# Editing a nanobody against a Ruminococcus Maf family protein

The nanobody covered a helix of a Maf family protein from Ruminococcus, the loop leading into it and the neighbouring strands, a surface that mixes hydrophobic and charged side chains. All structures and effects on binding described here were computed predictions, presumably reasonable but not measured.

Target sequence: MKIILASASPRRRELMRYITEDFEAVSMDCDETLPDNIEPIAASEYLAVLKARAAAEKYPDCIVIGCDTTVICGSEILGKPRDRAQCIADISKLSGRTHQVITGCCIIKAGKVSSFSEVTDVTFRKLTQSETEAYADTDEPYDKAGGYGIQGLGSALISHINGDFFNVVGLPVGRLFNELKNVGADITDRPTA

Starting nanobody: QVQLVESGGGLVQAGGSLRLSCTASGRTSSIKVIAWFRQAPGKERDRVSAIRLERGYTWYHDSVKGRFTISRDNAKNTVYLQMNSLKPEDTAVYYCAAFSITVSYPEDLYLYWGQGTQVTVSS

The predicted pose of the binder on its target:
Amino acid sequence: MKIILASASPRRRELMRYITEDFEAVSMDCDETLPDNIEPIAASEYLAVLKARAAAEKYPDCIVIGCDTTVICGSEILGKPRDRAQCIADISKLSGRTHQVITGCCIIKAGKVSSFSEVTDVTFRKLTQSETEAYADTDEPYDKAGGYGIQGLGSALISHINGDFFNVVGLPVGRLFNELKNVGADITDRPTA
Amino acid sequence: QVQLVESGGGLVQAGGSLRLSCTASGRTSSIKVIAWFRQAPGKERDRVSAIRLERGYTWYHDSVKGRFTISRDNAKNTVYLQMNSLKPEDTAVYYCAAFSITVSYPEDLYLYWGQGTQVTVSS
Repeated sequence: MKIILASASPRRRELMRYITEDFEAVSMDCDETLPDNIEPIAASEYLAVLKARAAAEKYPDCIVIGCDTTVICGSEILGKPRDRAQCIADISKLSGRTHQVITGCCIIKAGKVSSFSEVTDVTFRKLTQSETEAYADTDEPYDKAGGYGIQGLGSALISHINGDFFNVVGLPVGRLFNELKNVGADITDRPTA
Repeated sequence: QVQLVESGGGLVQAGGSLRLSCTASGRTSSIKVIAWFRQAPGKERDRVSAIRLERGYTWYHDSVKGRFTISRDNAKNTVYLQMNSLKPEDTAVYYCAAFSITVSYPEDLYLYWGQGTQVTVSS
């Protein structure tokens, strides 16, 4: 069966290549509004299920994969910063603290739904005001949950992580590989490519 | 649907310990997270701790970190909150909440509450 990655994220498209090159990435137009009382550590899985369901309606004969990544500080979900001031505020909240990056995934094959999430703890160095402002003045934060990227200039903000690095980038590659095998996706020999 | 029953509340002296239990029944297979909340008189309901049922990832509010431990027994559909080194400011009604992601019953609630159990810590 053809695999559909229901994500517009360039980072997820690149990471998916480590699992298989035999997929198509598509953008899904669905309402991503979270319920008012959503549990922060369940939010990304909830949204991944919504995206996968939308993709399964359009591609009923395919294996579809929905994904969503959230950055959680305490009880707050940090989205993409709208402007510089929000970026500074969000990065300042993360400074010197451990926060969670959670990527939810949902696989739908022949009407059967399976979903999961992966949690990675990310700890920032204690940042000066100058460092925070300098990062907010780059282009990097504004398309990323939490207002930072672990692979680029944002790597300099981070002290350490505990968990899957690729999960922070946007796709828990190892976990997703295993879950695709469990549903019988044709990927058994892919890592040799 | 899901029903949640809390137990284990009571009166305890400052510095003491209590263990709360939250037992889930009904359509429990869709529950992804169980969390503990508390509400002191005249205050908003605050999130205390949460646990993912699949792999046991835990979260704690800073005010309870190091004193409270959340755990699960999935075979019994039960989550525990071990509360040590209790302080008068921990006095509240404690509620468990279950967060569900269902694909078979899309009209089911994503959030279920228990009835609450009183915890009173005397100085």

Numbering is sequential along each chain and follows no antibody scheme. Each design was made from, and compared with, the reference, meaning the best design up to that point.

## 1. V33I and R55K

Binder V33 in CDR1 lay against target E39 and I41, while R55 in CDR2 formed a salt bridge with target E118 and touched the like-charged R175. There was reason to expect that V33I with R55K made binding much weaker.

I33 contacted target I41 and A42 but no longer E39, and K55 kept both the salt bridge and the unfavourable neighbour. The larger isoleucine may have shifted the fit, although the two edits were not separated.

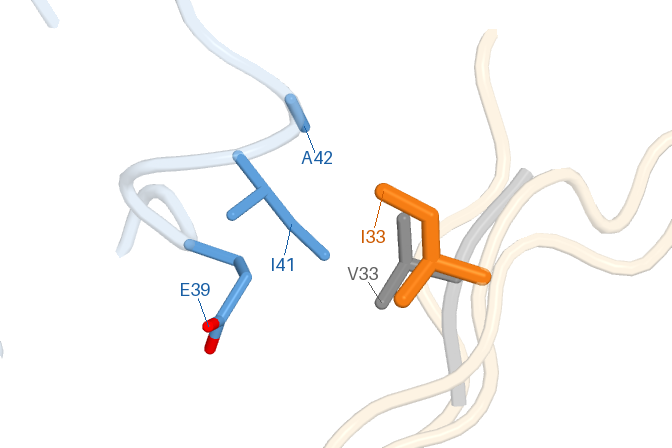
V33I beside target E39, I41 and A42, with the old side chain gray, the new one orange and target residues blue. These views use one predicted model apiece and draw its polar contacts as dashes; only those that persist from model to model count as bonds in the text.

## 2. R52P and Y57E

In CDR2, R52 rested on target I41 and V119 and hydrogen-bonded to S117. Binder Y57 hydrogen-bonded to target Q100 and D121 and also covered V119. Together, R52P and Y57E were expected to weaken the complex greatly.

The nanobody could not be placed reliably. Proline cannot reproduce arginine's hydrogen bonds, and glutamate would bring a negative charge near target D121, so either edit could have been responsible.

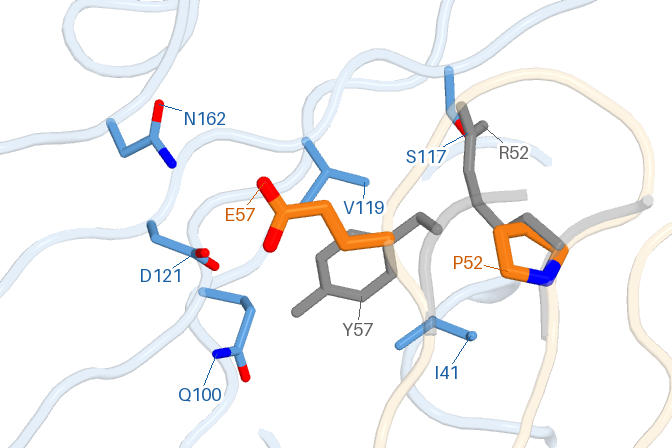
R52P and Y57E laid onto the reference pose, near target I41, Q100, S117, V119 and D121.

## 3. V103A

V103 in CDR3 touched target R53 and V113, and its backbone hydrogen-bonded to R53. When V103A was modelled, it appeared to impair binding severely.

Alanine retained the hydrogen bond and the V113 contact but lost the packing against R53, while framework R47 lost its hydrogen bond to target S75. The reduced packing may have mattered in this setting, but new contacts also appeared elsewhere, leaving the size of the loss unexplained.

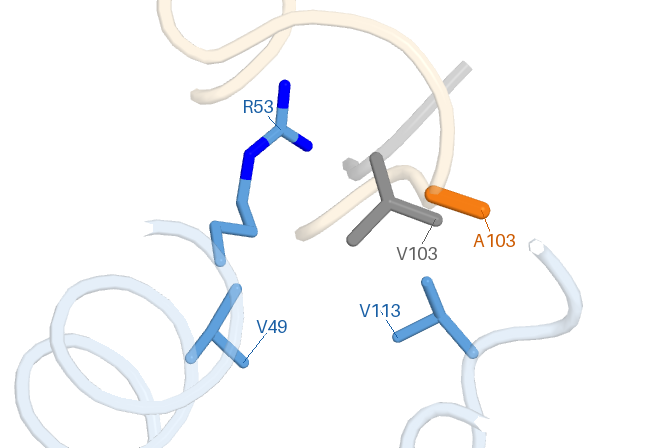
V103A with target V49, R53 and V113.

## 4. A50M and W59N

In CDR2, A50 only grazed target E39 and I41, whereas W59 lay against target G74 and hydrogen-bonded to its backbone. Were the binder to take on A50M and W59N, the predicted result would be a large loss of binding.

M50 reached target I41, but N59 gave up G74 and merely brushed Q100. Binder R47 also lost its contacts with target P40 and S75. Removal of the broad indole ring, crowding by methionine, or both could account for this.

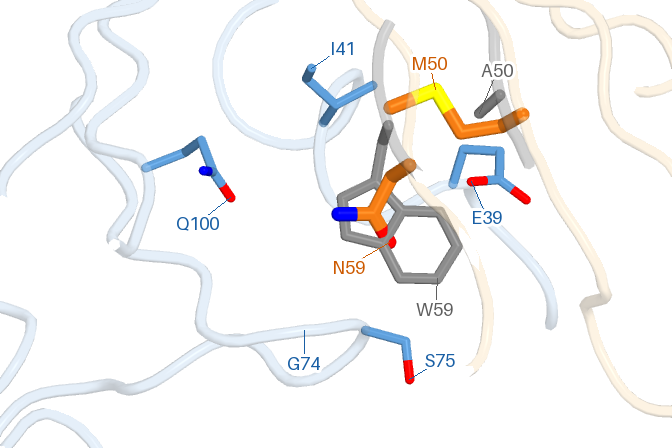
A50M and W59N with target E39, I41, G74, S75 and Q100.

## 5. K32H and I101N

K32 in CDR1 formed a salt bridge with target E45, and I101 in CDR3 sat on E45, Y46 and V49 of the target helix. The pair K32H and I101N was predicted to be strongly affinity-reducing.

No dependable binding pose emerged. Histidine is shorter than lysine and mostly uncharged, and asparagine is polar, so the edits probably removed charge pairing and hydrophobic cover from the same helix.

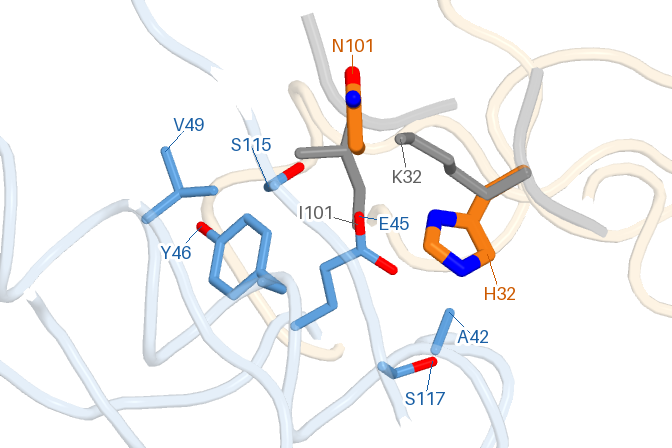
K32H and I101N laid onto the reference pose, near target E45, Y46, V49 and S115.

## 6. A35G

A35, at the end of CDR1, made only marginal contact with target E39. There was reason to expect that A35G made binding stronger, and this design replaced the starting nanobody as the reference.

Glycine was just as peripheral, and the gains lay elsewhere. Framework F37 settled against target E39, binder K32 hydrogen-bonded to the backbone of target S115, and binder R47 exchanged its bond to target S75 for one to the I38 backbone. Removing a methyl group may have let the surrounding side chains seat better.

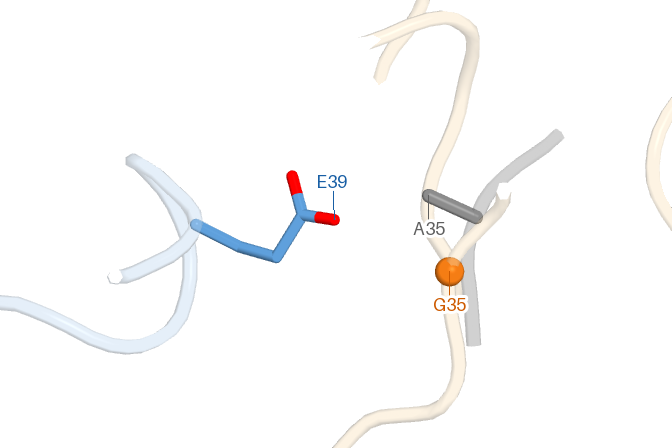
A35G beside target E39.

## 7. I101Q

In the new reference, I101 of CDR3 rested on target E45 and V49. I101Q was expected to weaken the complex substantially.

Glutamine only skimmed target E45, V49, V113 and S115, and the salt bridge between binder R47 and target E39 disappeared. A flexible amide was probably a poor substitute for a branched hydrocarbon against valine and the aliphatic part of glutamate.

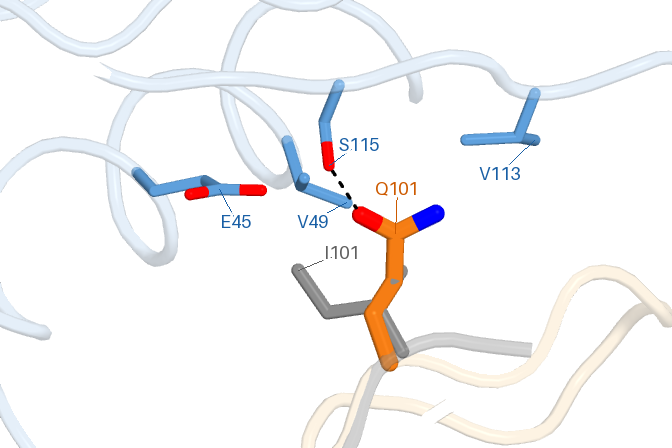
I101Q with target E45, V49, V113 and S115.

## 8. R52Q and F99G

R52 in CDR2 now formed a salt bridge with target E45, lay against I41, and hydrogen-bonded to S117 and the I41 backbone. F99 in CDR3 covered target I38 and A42. Modelled together, R52Q and F99G appeared to impair binding severely.

The prediction gave no trustworthy arrangement of the complex. Glutamine lacks arginine's charge and reach, and glycine leaves the ring's space empty, so both were plausible causes.

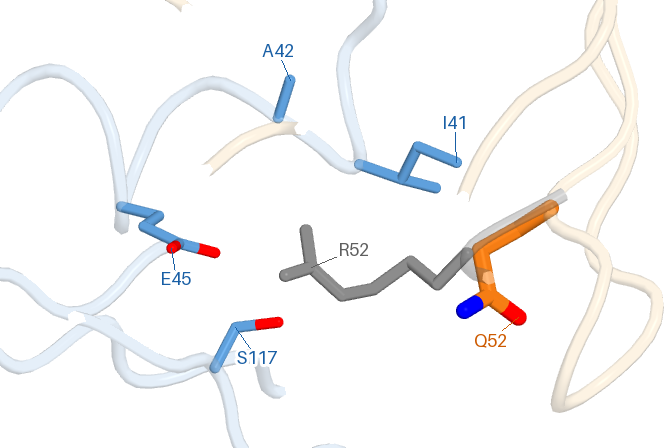
R52Q with target I41, A42, E45 and S117.

## 9. K32R and T102I

K32 in CDR1 paired with target E45 and hydrogen-bonded to the S115 backbone, while T102 in CDR3 had no persistent target contact. Were the binder to adopt K32R and T102I, a large loss of binding would be expected.

R32 kept the salt bridge but lost the backbone bond, and I102 gained contact with target V113. Binder R52 lost its salt bridge to target E45 and came near the positive R175. The bulkier R32 may have displaced it, although neither edit was tested alone.

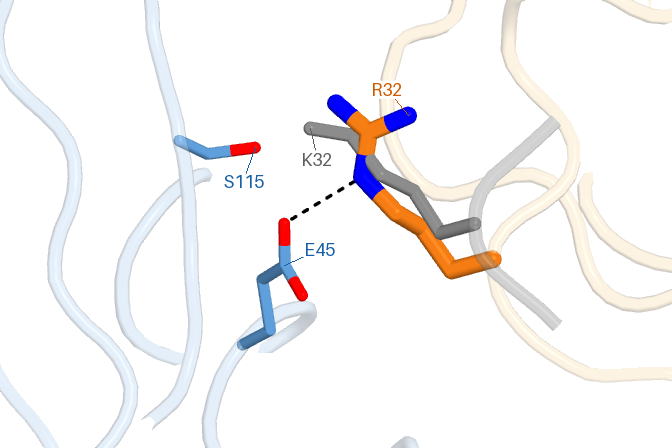
K32R with target E45 and S115.

## 10. I101M

This edit put an unbranched hydrophobic side chain in place of the CDR3 isoleucine that touched target E45 and V49. The prediction classed I101M as strongly affinity-reducing.

Methionine contacted target E45 and Y46 but left V49, and binder R47 again lost its salt bridge to target E39. Hydrophobicity alone seemed insufficient, which suggested that isoleucine's compact shape mattered.

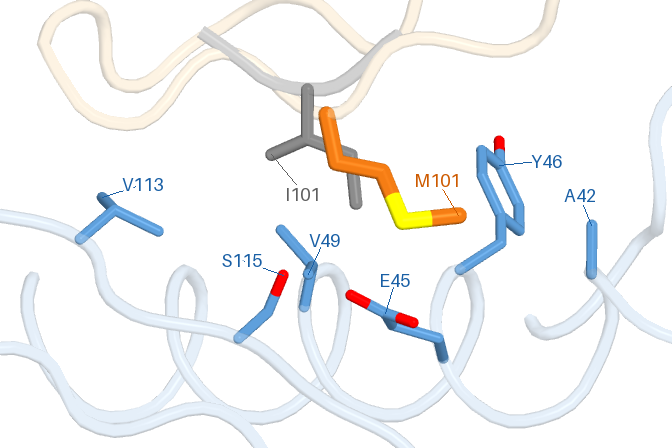
I101M among target A42, E45, Y46, V49, V113 and S115.

## 11. I101N

Asparagine was next introduced alone at the same CDR3 position, where isoleucine covered target E45 and V49. There was reason to expect that I101N made binding far weaker.

N101 hydrogen-bonded to target S115 but lost both helix contacts, while binder Y105 gained contact with target R53. These gains apparently did not repay the lost packing. Every replacement of I101 with a resolved pose had loosened its contact with target V49.

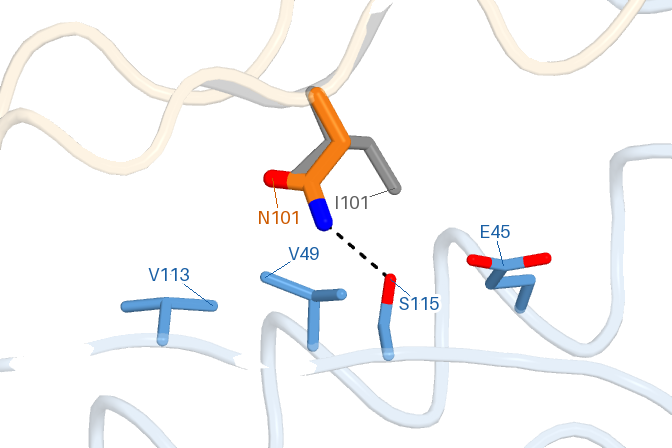
I101N with target E45, V49, V113 and S115.

## 12. L111A

L111, late in CDR3, made only light contact with target N37. L111A was expected to weaken the complex considerably.

Alanine had no lasting target contact. In addition, binder V33 came away from target A42, and binder F99 from target I38. The leucine may therefore have supported other interface residues, a role that its direct contact would understate.

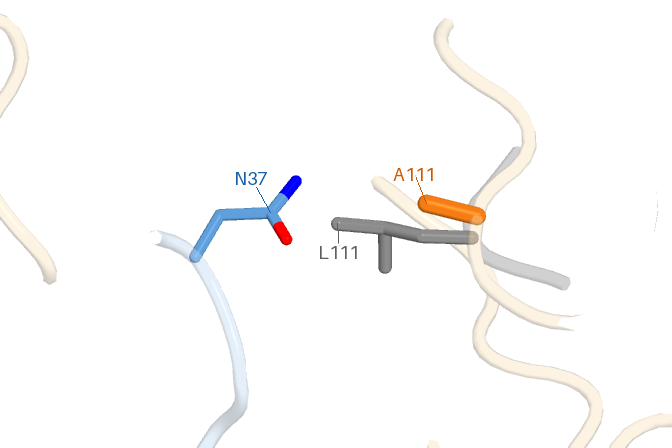
L111A beside target N37.

## 13. F99D

The ring of F99 in CDR3 lay on target I38 and A42. In the model, F99D appeared to impair binding greatly.

The nanobody had no reliable placement. Aspartate would put a charge against a nonpolar patch close to the acidic target E39, which was probably costly. The result agreed with design 8, where the ring was also removed.

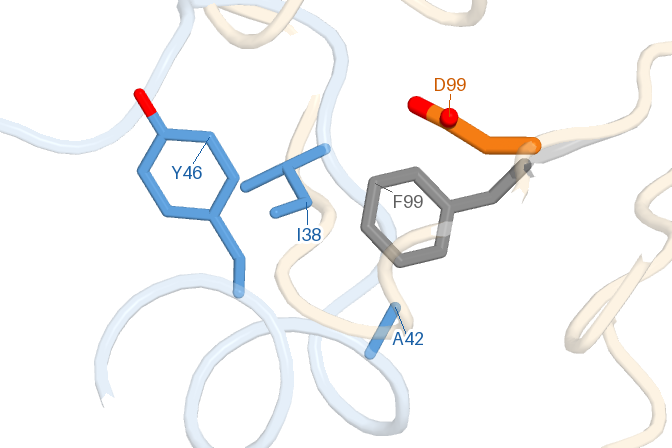
F99D laid onto the reference pose, near target I38, A42 and Y46.

## 14. L109F

L109 in CDR3 had no consistent contact with the target. Were the binder to take on L109F, the predicted result would be essentially no change in binding, and the edit was not retained.

Phenylalanine reached target P35 and Y46, and binder D108 gained contact with target V49 and a salt bridge to R53. The contacts did not explain why these additions brought no benefit.

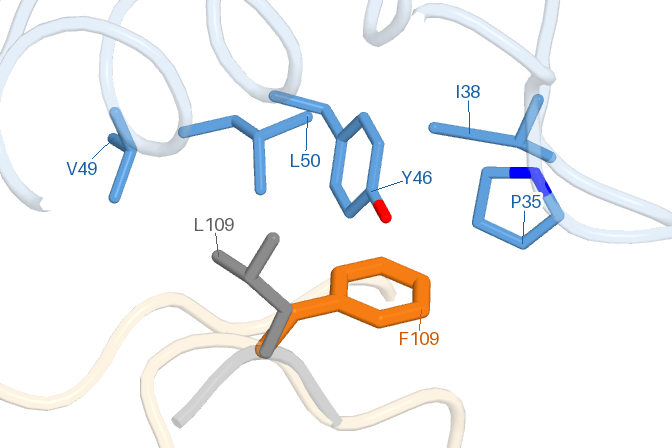
L109F among target P35, I38, Y46, V49 and L50.

## 15. R55E and V103A

R55 in CDR2 formed a salt bridge with target E118 but sat near the positive R175, and V103 in CDR3 touched target V113. The combination of R55E and V103A was predicted to be affinity-enhancing, and it became the reference, with A35G retained.

E55 only brushed target S117, so both the salt bridge and the like-charge contact were gone. A103 formed a backbone-to-backbone hydrogen bond with target V113, and binder Y105 settled onto target R53, A56 and I108. Relief of repulsion and a closer approach of CDR3 may both have contributed. Because V103A alone had been unfavourable in the starting nanobody, its effect may have depended on R55E or A35G, or R55E may have outweighed it.

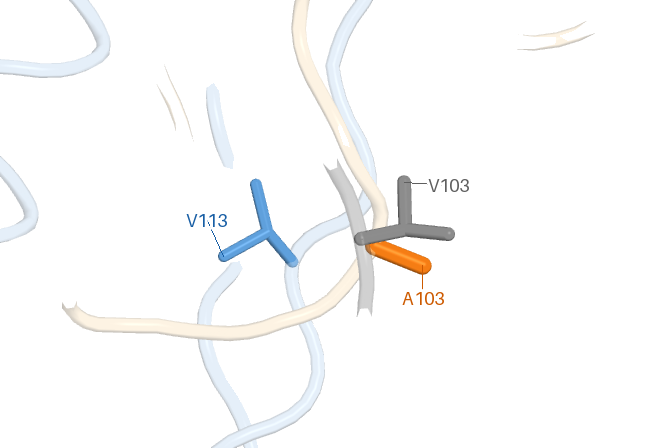
V103A beside target V113.

## 16. I51M

I51 in CDR2 made glancing contact with target I41. There was reason to expect that I51M made binding neither appreciably stronger nor weaker, and the reference was kept.

Methionine made the same slight contact. This position probably contributed little directly and could accommodate either hydrophobic side chain.

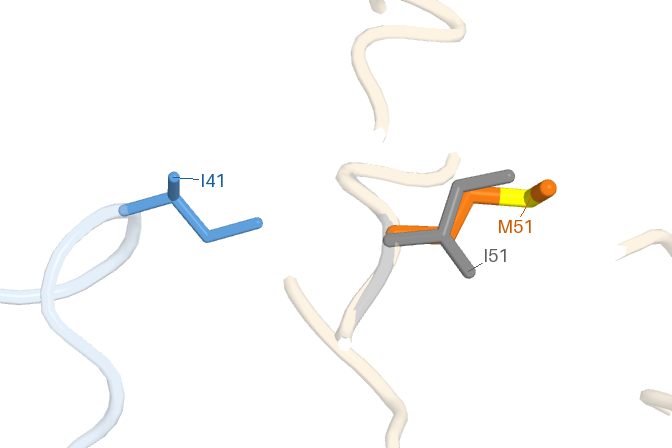
I51M beside target I41.

## Final design and target preferences

The best design was design 15, carrying A35G, R55E and V103A. It was predicted to bind far better than the starting nanobody, and its interface was modelled with confidence.

Final nanobody: QVQLVESGGGLVQAGGSLRLSCTASGRTSSIKVIGWFRQAPGKERDRVSAIRLEEGYTWYHDSVKGRFTISRDNAKNTVYLQMNSLKPEDTAVYYCAAFSITASYPEDLYLYWGQGTQVTVSS

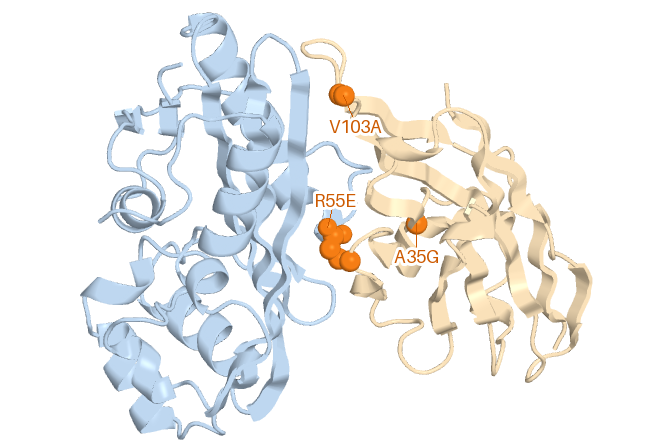
The whole final complex, with the target pale blue, the binder pale orange and side chains that differ from the start as orange spheres.

The predictions favoured hydrophobic cover of the target helix and its preceding loop, with aromatic binder F99 over target I38, A42 and Y46, and branched I101 over target E45 and V49. Leucine was preferred to alanine at binder position 111, possibly as support. Around this core, binder K32 and R52 paired with target E45, binder E54 paired with target R175, binder Y57 bonded to target Q100 and D121, and binder W59 covered target P40, I41 and S75. The evidence for K32, R52, Y57 and W59 came only from paired edits, and E54 was never varied.

The predictions also favoured glycine at binder position 35 and, on that background, glutamate at 55 together with alanine at 103, where the CDR3 backbone bonded to target V113 and G111. They argued against polar or unbranched replacements at 101, an acid at 99, and edit pairs that disturbed the basic residues around target E45 or removed the CDR2 aromatics. Larger or longer hydrophobic side chains at binder positions 109 and 51 offered no predicted gain.